Design review: an antibody Fv against a Mycobacterium simiae DUF732 domain-containing protein

Target sequence: MRTLALLGIAALTTISGPLAHADPDGTGDSAFLATVRGAGIAFTDPDQAIASAKTVCELIGAGKPGPELVGDLIRNNPRLTTDQATRFVGISAKYYCPQQLTDTQASAR

Starting design (H: marks the heavy chain and L: the light, each numbered sequentially; target residues have no prefix): VH: EVKLVESGGGLVQPGGSRKLSCAASGFTFSNRPMAWVRQAPGKGPEWVAFIGVSGSKTYYADTVTGRFTISRENAKNTLYLEMSSLRSEDTAMYYCARYGFDLDGFFGIDYWGQGTSVTVSS VL: DVVMTQTPLSLPVSLGDQASISCRSSQSLLELTDLINLHWYLQKPGQSPKLLIYKVSNRFSGVPDRFSGSGSGTDFTLKISRVEAEDLGVYFCSQYNHLPETFGGGTKLEIK

Modelled complex:
Amino acid sequence: MRTLALLGIAALTTISGPLAHADPDGTGDSAFLATVRGAGIAFTDPDQAIASAKTVCELIGAGKPGPELVGDLIRNNPRLTTDQATRFVGISAKYYCPQQLTDTQASAR
Amino acid sequence: EVKLVESGGGLVQPGGSRKLSCAASGFTFSNRPMAWVRQAPGKGPEWVAFIGVSGSKTYYADTVTGRFTISRENAKNTLYLEMSSLRSEDTAMYYCARYGFDLDGFFGIDYWGQGTSVTVSS
Amino acid sequence: DVVMTQTPLSLPVSLGDQASISCRSSQSLLELTDLINLHWYLQKPGQSPKLLIYKVSNRFSGVPDRFSGSGSGTDFTLKISRVEAEDLGVYFCSQYNHLPETFGGGTKLEIK
């Protein structure tokens, strides 16, 4: 059984479609989902996407290395590229465990 | 300003015990995985023990399993390493280390403490 | 565990020289993904290690552009185009593609 069996994000990616923007009037969950769509990551079940993001944060907190986590996402969602899976991990952390982020050079500009 | 300050080192006889502490400030300690990493004189760092954010997930190097215990008190912003059955091979500078990641897939130690020295000698 | 092997152990240089440090992993860090968490740390005399290069080639905040990293798979290199006195110390590579994080034995950059 895969370690990340609950990280089943729908593999259908609509990268070529227009970015689906909804200015969220609601919770941080709505902003998370909009940001994931904006990164070209499609999903059919928003509740599953949110649950996967929270699982990502739990695994980060338990010490799972990033490349292993990204690999598990790709294994469960084979249409994701490494870049898309890496972005999903980063977006998940931004919305659900932002205090773990390191300022490496992203704000150098 | 992020700070990690280790204490509790010193000279100890073989077979003895020591408890190291690491006081953390300048960040939300309870949300960061932590580790102890040691460095013997003239050698590279050696990861010793790891602890997840809740304190329930711990991992140990084979060289210390059964002798060392990592723990954390999140309310006190403090990381601990209890060492027992110490051997001369345990002589090293012991560092408290904080893990982090970024939006582009960096994962690793992003800050090291100042270190505390443990010397195991007769 | 992934074993990291650094060469050379000591690298004597004159100020202004180019320096090159090698790091080799016991298994490829390019497996299912091309996300490689191979990092370099600098430990200056009397100090703790500090992050220098992350993910093979990215300079950490405040690191001068004379430092560059490269490599993939099992072979990685750190280069310093013009060594300055502040660059002296011990350089360590590390990997965190797999738990636990493991480190190289170090390369001491020192004056001839």
């Amino acid at each position: 059984m895969r370690t990340l069996a609950l990280l089943g994000i729908a593999a259908l990616t609509t990268i070529s479609g227009p970015l689906a923007h909804a200015d969220p009037d609601g919770t941080g969950d709505s902003a998370f989902l909009a940001t994931v769509r904006g990164a070209g990551i499609a999903f059919t079940d928003p509740d599953q996407a949110i649950a996967s993001a929270k699982t990502v944060c739990e695994l980060i907190g338990a010490g799972k290395p990033g490349p292993e986590l990204v690999g598990d996402l790709i294994r469960n969602n084979p249409r994701l590229t490494t870049d898309q899976a890496t972005r999903f991990v980063g977006i998940s952390a931004k919305y659900y465990c932002p205090q773990q982020l390191t300022d490496t050079q992203a704000s150098a500009r | 300003e992020v700070k990690l300050v280790e204490s509790g080192g010193g000279l100890v006889q073989p077979g003895g015990s020591r408890k190291l502490s690491c006081a953390a400030s300048g960040f939300t300690f309870s949300n960061r995985p932590m580790a102890w990493v040691r460095q013997a004189p003239g050698k590279g760092p050696e990861w010793v023990a790891f602890i997840g954010v809740s304190g329930s997930k711990t991992y140990y190097a084979d060289t210390v399993t059964g002798r060392f215990t990592i723990s954390r008190e999140n309310a006190k912003n403090t990381l601990y390493l209890e060492m027992s059955s110490l051997r001369s091979e345990d002589t090293a500078m012991y560092y408290c280390a904080r893990y982090g990641f970024d939006l582009d897939g960096f994962f690793g130690i992003d800050y090291w403490g100042q270190g505390t020295s443990v010397t195991v000698s007769s | 565990d992934v074993v990291m092997t650094q060469t050379p152990l000591s690298l004597p240089v004159s100020l202004g020289d180019q320096a090159s440090i090698s790091c080799r992993s016991s298994q490829s860090l390019l497996e299912l993904t091309d996300l490689i968490n191979l990092h370099w740390y600098l430990q200056k005399p009397g100090q703790s290690p500090k992050l220098l290069i992350y993910k093979v080639s990215n300079r950490f905040s405040g690191v001068p552009d004379r430092f560059s990293g490269s490599g993939s798979g099992t072979d990685f290199t750190l280069k310093i185009s013009r060594v300055e006195a502040e660059d002296l110390g011990v350089y360590f590579c590390s990997q965190y593609n797999h738990l636990p994080e493991t480190f190289g034995g170090g390369t001491k950059l020192e004056i001839k």

All structures and binding outcomes here are computed predictions, and none comes from an experiment.

Candidate 1. What L:D34G/L:R59K produces is much weaker predicted binding. In CDR-L1, L:Asp34 hydrogen-bonds to Thr82, and glycine has no side chain to do so. The neighbouring L:Leu32 and L:Thr33 also lose Gly71 and Thr82. In CDR-L2, lysine gives up only arginine's faint touch on Thr104, so a loosened CDR-L1 is the likelier cause.

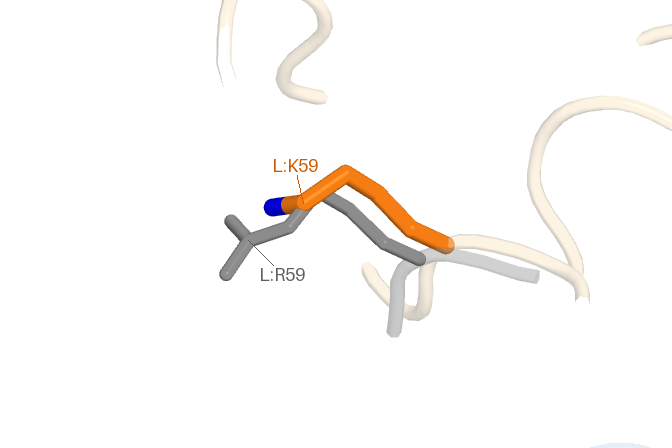
L:R59K, with no target residue near enough to draw; close-ups show old side chains in gray, new ones in orange and target residues in blue. The close-ups each come from a single predicted structure, whose polar contacts are dashed; a bond that most other predictions lack is treated as absent in the text.

Candidate 2. L:N97Y/L:H98K against the parent, still the starting design: far weaker, by prediction. Both swaps are in CDR-L3. Tyrosine rests on Pro67 as asparagine does, but lysine drops the histidine's hydrogen bond to Glu68 and merely grazes Pro65. Despite their opposite charges, no salt bridge to Glu68 forms. L:Thr33 also leaves Thr82.

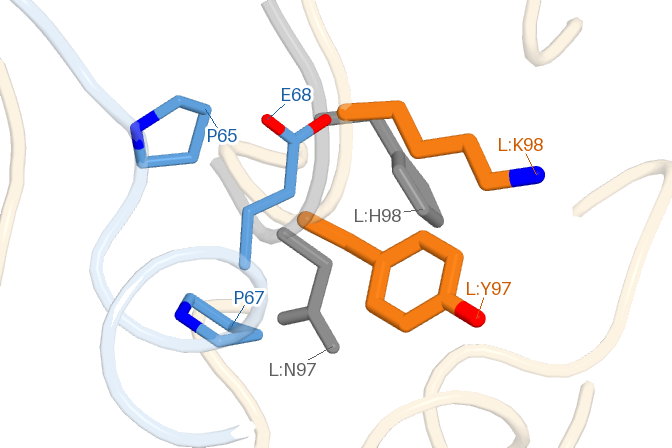
L:N97Y/L:H98K beside Pro65, Pro67 and Glu68.

Candidate 3. Should H:F107Y/L:L35I be adopted, the target is expected to be held more weakly. H:Phe107 in CDR-H3 lies against Ile60, Pro65 and Gly66, whereas tyrosine finds no lasting contact in this model. H:Arg32 and H:Asp102 lose contacts too. L:Ile35 keeps the leucine's hold on Pro67 and Val70, although its different branching could still contribute to the decline.

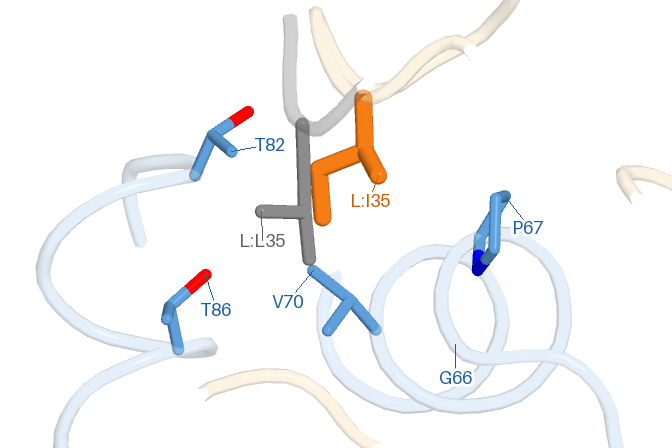
L:L35I with Gly66, Pro67, Val70, Thr82 and Thr86.

Candidate 4. It would seem that H:F107V/L:F60L leaves predicted affinity lower. Valine only brushes Pro65 and Gly66 and misses Ile60, probably because it is too short to replace the ring. In CDR-L2, leucine meets Ala108 where phenylalanine meets Thr104. H:Phe101 picks up Val89, but both it and H:Arg32 slip off Gln100.

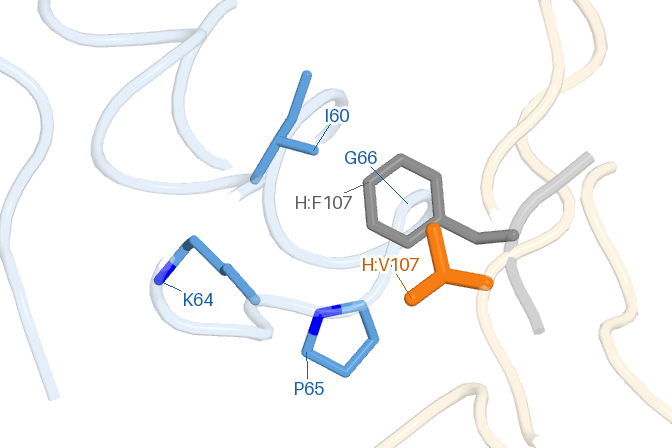
H:F107V with Ile60, Lys64, Pro65 and Gly66.

Candidate 5. For H:G100N/L:Y96F, the model expects binding to fall sharply, and it cannot place the Fv on the target reliably. In the parent, H:Gly100 sits just within reach of Gln100 and Thr102, while L:Tyr96 covers Pro65 and hydrogen-bonds to the Gly63 backbone. Asparagine may crowd or reshape CDR-H3, and phenylalanine lacks the bonding hydroxyl. Either could be responsible.

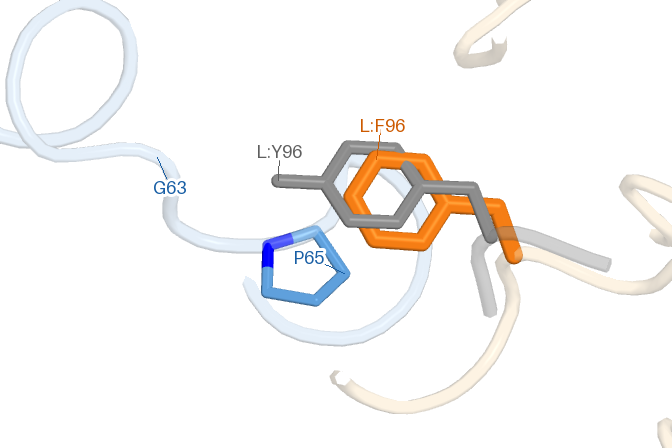
L:Y96F beside Gly63 and Pro65.

Candidate 6. What L:Y54I/L:F60L produces is tighter predicted binding. Framework residue L:Tyr54 and CDR-L2 residue L:Phe60 both lie against Thr104, in the target's tail. Their aliphatic replacements keep that contact, though the tyrosine's hydrogen bond goes, and H:Arg32 gains a bond to Thr102. Smaller side chains may let the tail settle more comfortably. Both swaps enter the parent.

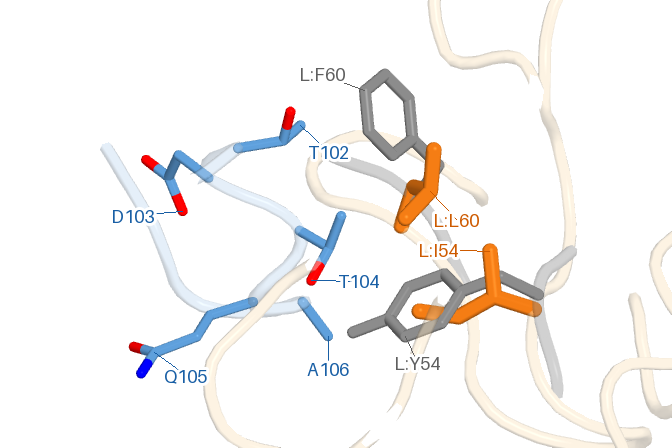
L:Y54I/L:F60L along Thr102 to Ala106.

Candidate 7. H:P33V/H:G105M against the new parent: stronger in the prediction. In CDR-H1, valine keeps proline's contact with Gly61 and adds Gly63. In CDR-H3, glycine hardly reaches Thr86, whereas methionine lies across Thr86 and Val89, plausibly burying more nonpolar helix surface. The bond to the Gln99 backbone passes from H:Arg32 to H:Asn31. Credit cannot be divided, and both swaps carry forward.

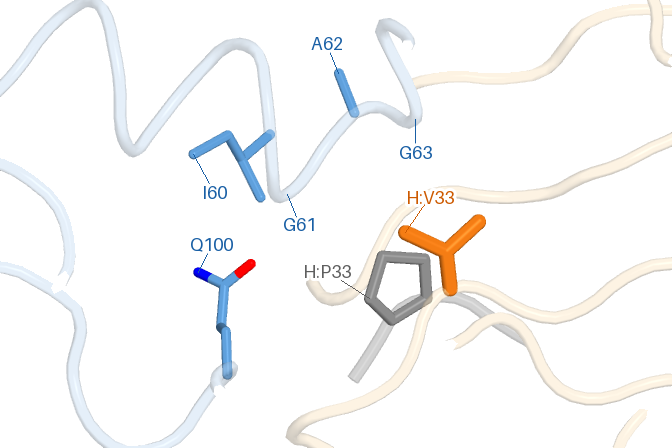
H:P33V with Ile60 to Gly63 and Gln100.

Candidate 8. Should H:F50I/L:R59Y be adopted, the target is predicted to be held more tightly. Isoleucine in CDR-H2 gives up phenylalanine's contact with Gly63. In CDR-L2, where arginine only skims Ser107, tyrosine pairs backbone to backbone with it and leans on Arg109. The framework backbone at L:Pro64 and L:Asp65 now bonds to Arg109, and L:Asp65 adds a salt bridge. Removing a positive charge may help Arg109 approach. Both swaps join the parent.

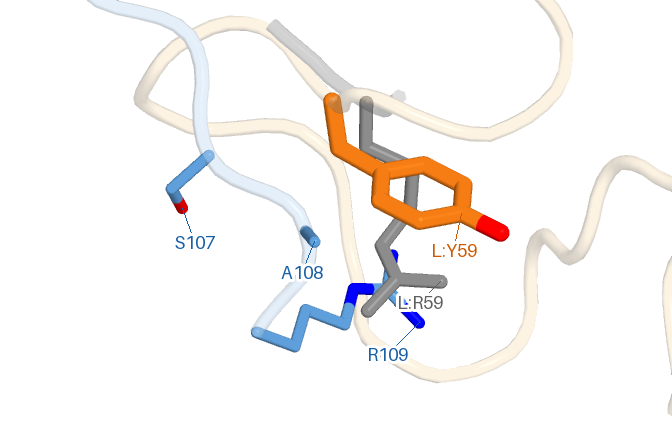
L:R59Y beside Ser107, Ala108 and Arg109.

Candidate 9. It would seem that H:V53Q/H:F101L leaves computed affinity much lower. Glutamine in CDR-H2 preserves valine's contacts with Gly61 and adds a hydrogen bond to Gln100. H:Phe101, however, nests among Ile60, Ala93, Gln100 and Leu101, and of these leucine keeps just Gln100. Its backbone pairing moves from Thr102 to Thr104, and H:Asp102 loses its bond to Thr104, suggesting that the tail slips out of register.

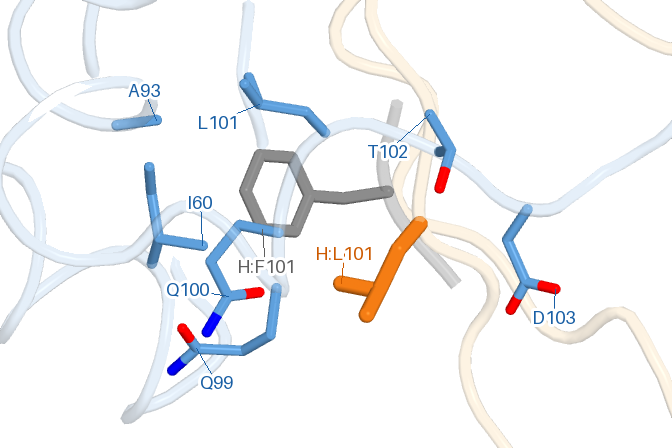
H:F101L with Ile60, Ala93 and Gln99 to Asp103.

Candidate 10. For H:V33I/L:L99V, the model expects binding to fall. Isoleucine touches Gly61 and Gly63 just as valine does. In CDR-L3, L:Val99 retains the backbone bond to Glu68 and adds Pro65. H:Phe101 loses Gln100, but other contacts appear elsewhere, so the contacts give no clear reason for the drop.

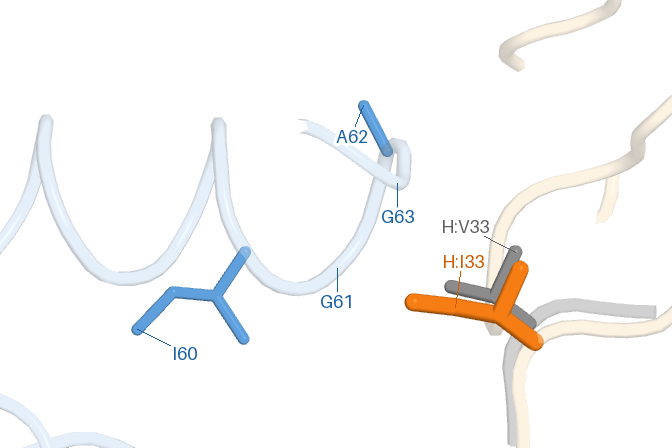
H:V33I beside Ile60 to Gly63.

Candidate 11. What H:L103N/L:L99M produces is weaker predicted binding, with the Fv sitting differently on the target. H:Leu103 in CDR-H3 covers Gly90 and Leu101, a nonpolar patch that asparagine leaves and probably suits poorly. H:Asp104 moves against Gly90 and Ala93, while H:Phe101 loses Ala93. L:Met99 keeps the backbone bond to Glu68 and reaches Pro65.

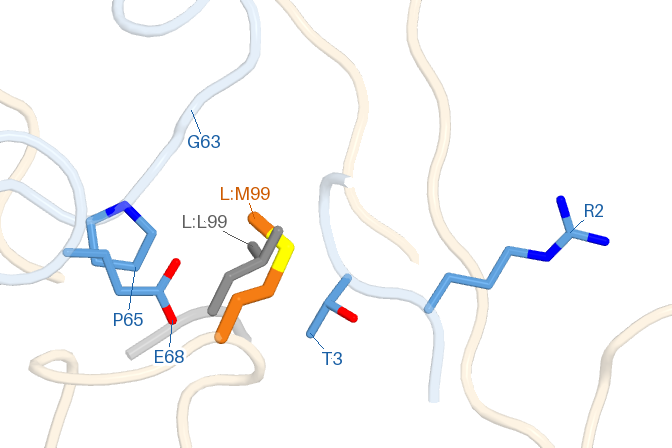
L:L99M with Arg2, Thr3, Gly63, Pro65 and Glu68.

Candidate 12. H:G52S/L:S57M against the parent: about equivalent, by prediction. Serine in CDR-H2 firms up glycine's marginal contact with Ala62, but H:Lys57 loses that same residue. In CDR-L2, methionine stays at the fringe of Ser107 and Ala108, as serine does. The changes appear to cancel, and neither swap is kept.

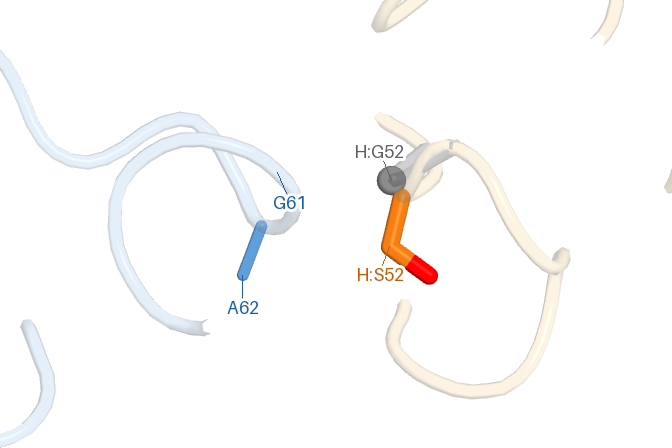
H:G52S beside Gly61 and Ala62.

Candidate 13. Should H:F101L/L:Y96W be adopted, the target is expected to be held far more weakly. This time leucine keeps Ile60, Leu101 and the backbone bonds to Thr102, but misses Ala93 and Gln100. Tryptophan covers Pro65 without reproducing tyrosine's bond to Gly63, and H:Asp102 lets go of Thr104. Candidate 5 also removes the L:Tyr96 hydroxyl, which hints that it matters.

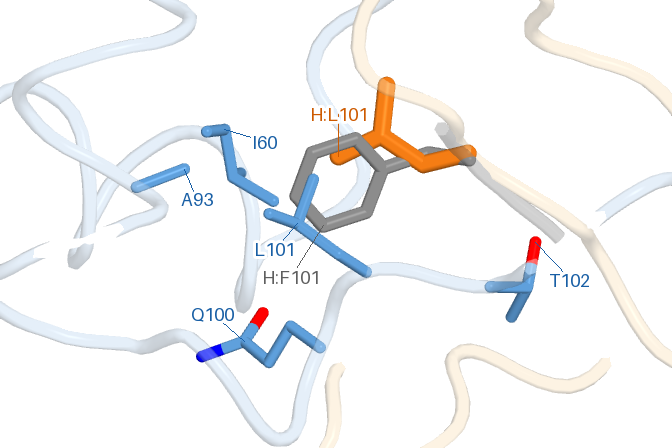
H:F101L with Ile60, Ala93, Gln100, Leu101 and Thr102.

Candidate 14. It would seem that H:V53A/H:F106Y leaves modelled affinity lower. Alanine keeps the backbone pairing with Gly61 but lacks the bulk to press against it as valine does. In CDR-H3, tyrosine lies on Thr104 like phenylalanine, with no bond from its hydroxyl. H:Asp110 gains a bond to Thr102, while H:Phe101 loses one there and H:Asn31 loses its bond to Gln99.

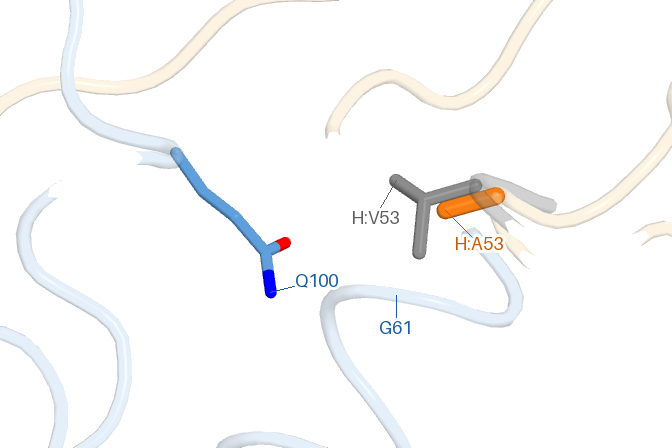
H:V53A with Gly61 and Gln100.

Candidate 15. For H:N31D/H:F107Y, the model expects binding to hold roughly level. Aspartate stays against Gln99 but, lacking asparagine's amide donor, loses the bond to its backbone. Tyrosine, in place of a phenylalanine on Pro65 and Gly66, bonds to the Ile60 backbone and contacts Ile60, Gly63, Lys64 and Pro65. H:Phe101 loses Ala93 and Gln100, so gains may offset losses. Compared with candidate 3, tyrosine's fit seems to depend on its surroundings. The parent stays.

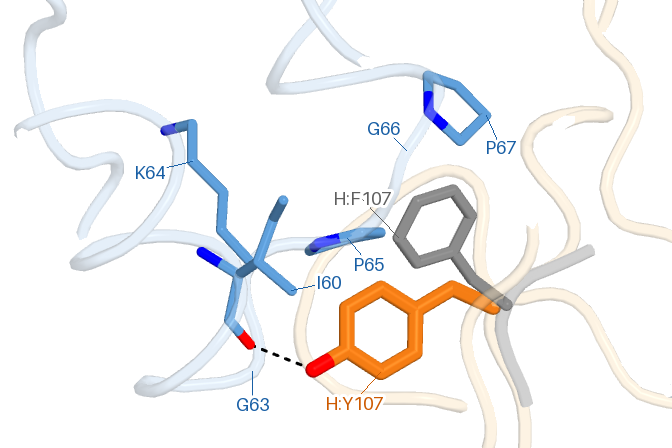
H:F107Y with Ile60 and Gly63 to Pro67.

Candidate 16. What H:F101L/H:F107I produces is weaker predicted binding. Leucine again keeps Ile60, Leu101 and the Thr102 bonds while missing Ala93 and Gln100. Isoleucine retains Pro65 but loses Gly66. With both rings gone, CDR-H3 probably fills the surface less completely, and a new contact between L:Leu99 and Pro65 does not compensate.

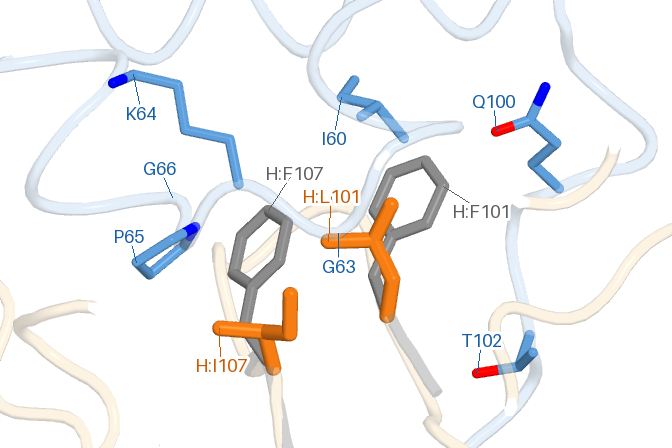
H:F101L/H:F107I with Ile60, Gly63 to Gly66, Gln100 and Thr102.

Candidate 17. H:D102Y/L:H98Y against the parent: weaker, as modelled. H:Tyr102 replaces aspartate's hydrogen bond to Thr104 with ring contacts along Thr102, Asp103 and Thr104. H:Asp104 takes up a bond to Thr104, but H:Phe101 trades Ala93 and Gln100 for Val89, so the extra bulk may disturb CDR-H3. L:Tyr98 is as peripheral to Pro65 and Glu68 as the histidine is in this parent.

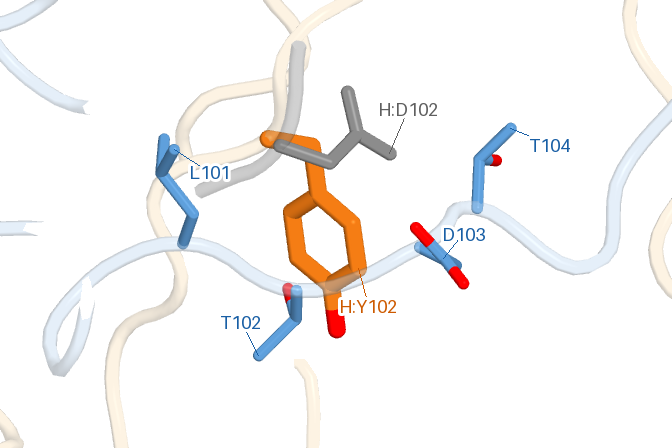
H:D102Y along Leu101 to Thr104.

The best design overall is candidate 8, carrying H:P33V/H:F50I/H:G105M and L:Y54I/L:R59Y/L:F60L. It is predicted to bind far better than the start, and its interface is modelled with confidence.

Final design: VH: EVKLVESGGGLVQPGGSRKLSCAASGFTFSNRVMAWVRQAPGKGPEWVAIIGVSGSKTYYADTVTGRFTISRENAKNTLYLEMSSLRSEDTAMYYCARYGFDLDMFFGIDYWGQGTSVTVSS VL: DVVMTQTPLSLPVSLGDQASISCRSSQSLLELTDLINLHWYLQKPGQSPKLLIIKVSNYLSGVPDRFSGSGSGTDFTLKISRVEAEDLGVYFCSQYNHLPETFGGGTKLEIK

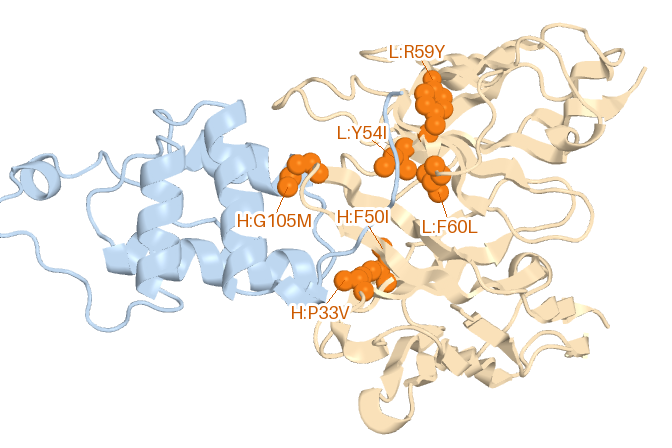
The whole final complex, with the target in pale blue, the binder in pale orange and side chains that differ from the start as orange spheres.

Because every candidate pairs its swaps, preferences at single positions remain inferences. The predictions favor a largely hydrophobic CDR-H3: phenylalanine at H:101 among Ile60, Ala93, Gln100 and Leu101, leucine at H:103 over Gly90 and Leu101, methionine at H:105 on Thr86 and Val89, and an aromatic ring at H:107 beside Pro65. Around Gly61 and Gly63, they favor valine at H:33 and H:53, with the L:Tyr96 hydroxyl bonded to the target backbone.

Along the tail, the favored design pairs backbones at Thr102, Gln105 and Ser107 and bonds H:Asp102 to Thr104. It has aliphatic side chains at L:54 and L:60, and an uncharged ring at L:59 with L:Asp65 to receive Arg109. These last contacts deserve some caution, since such a tail may be mobile in solution.

The predictions argue against leucine at H:101, aliphatic residues at H:107, a polar side chain at H:103 and losing the hydroxyl at L:96. Glycine at L:34, asparagine at H:100 and the L:N97Y/L:H98K pair also accompany large predicted losses. Extra contacts at the edges appear to offer little when they come with a disturbed CDR-H3.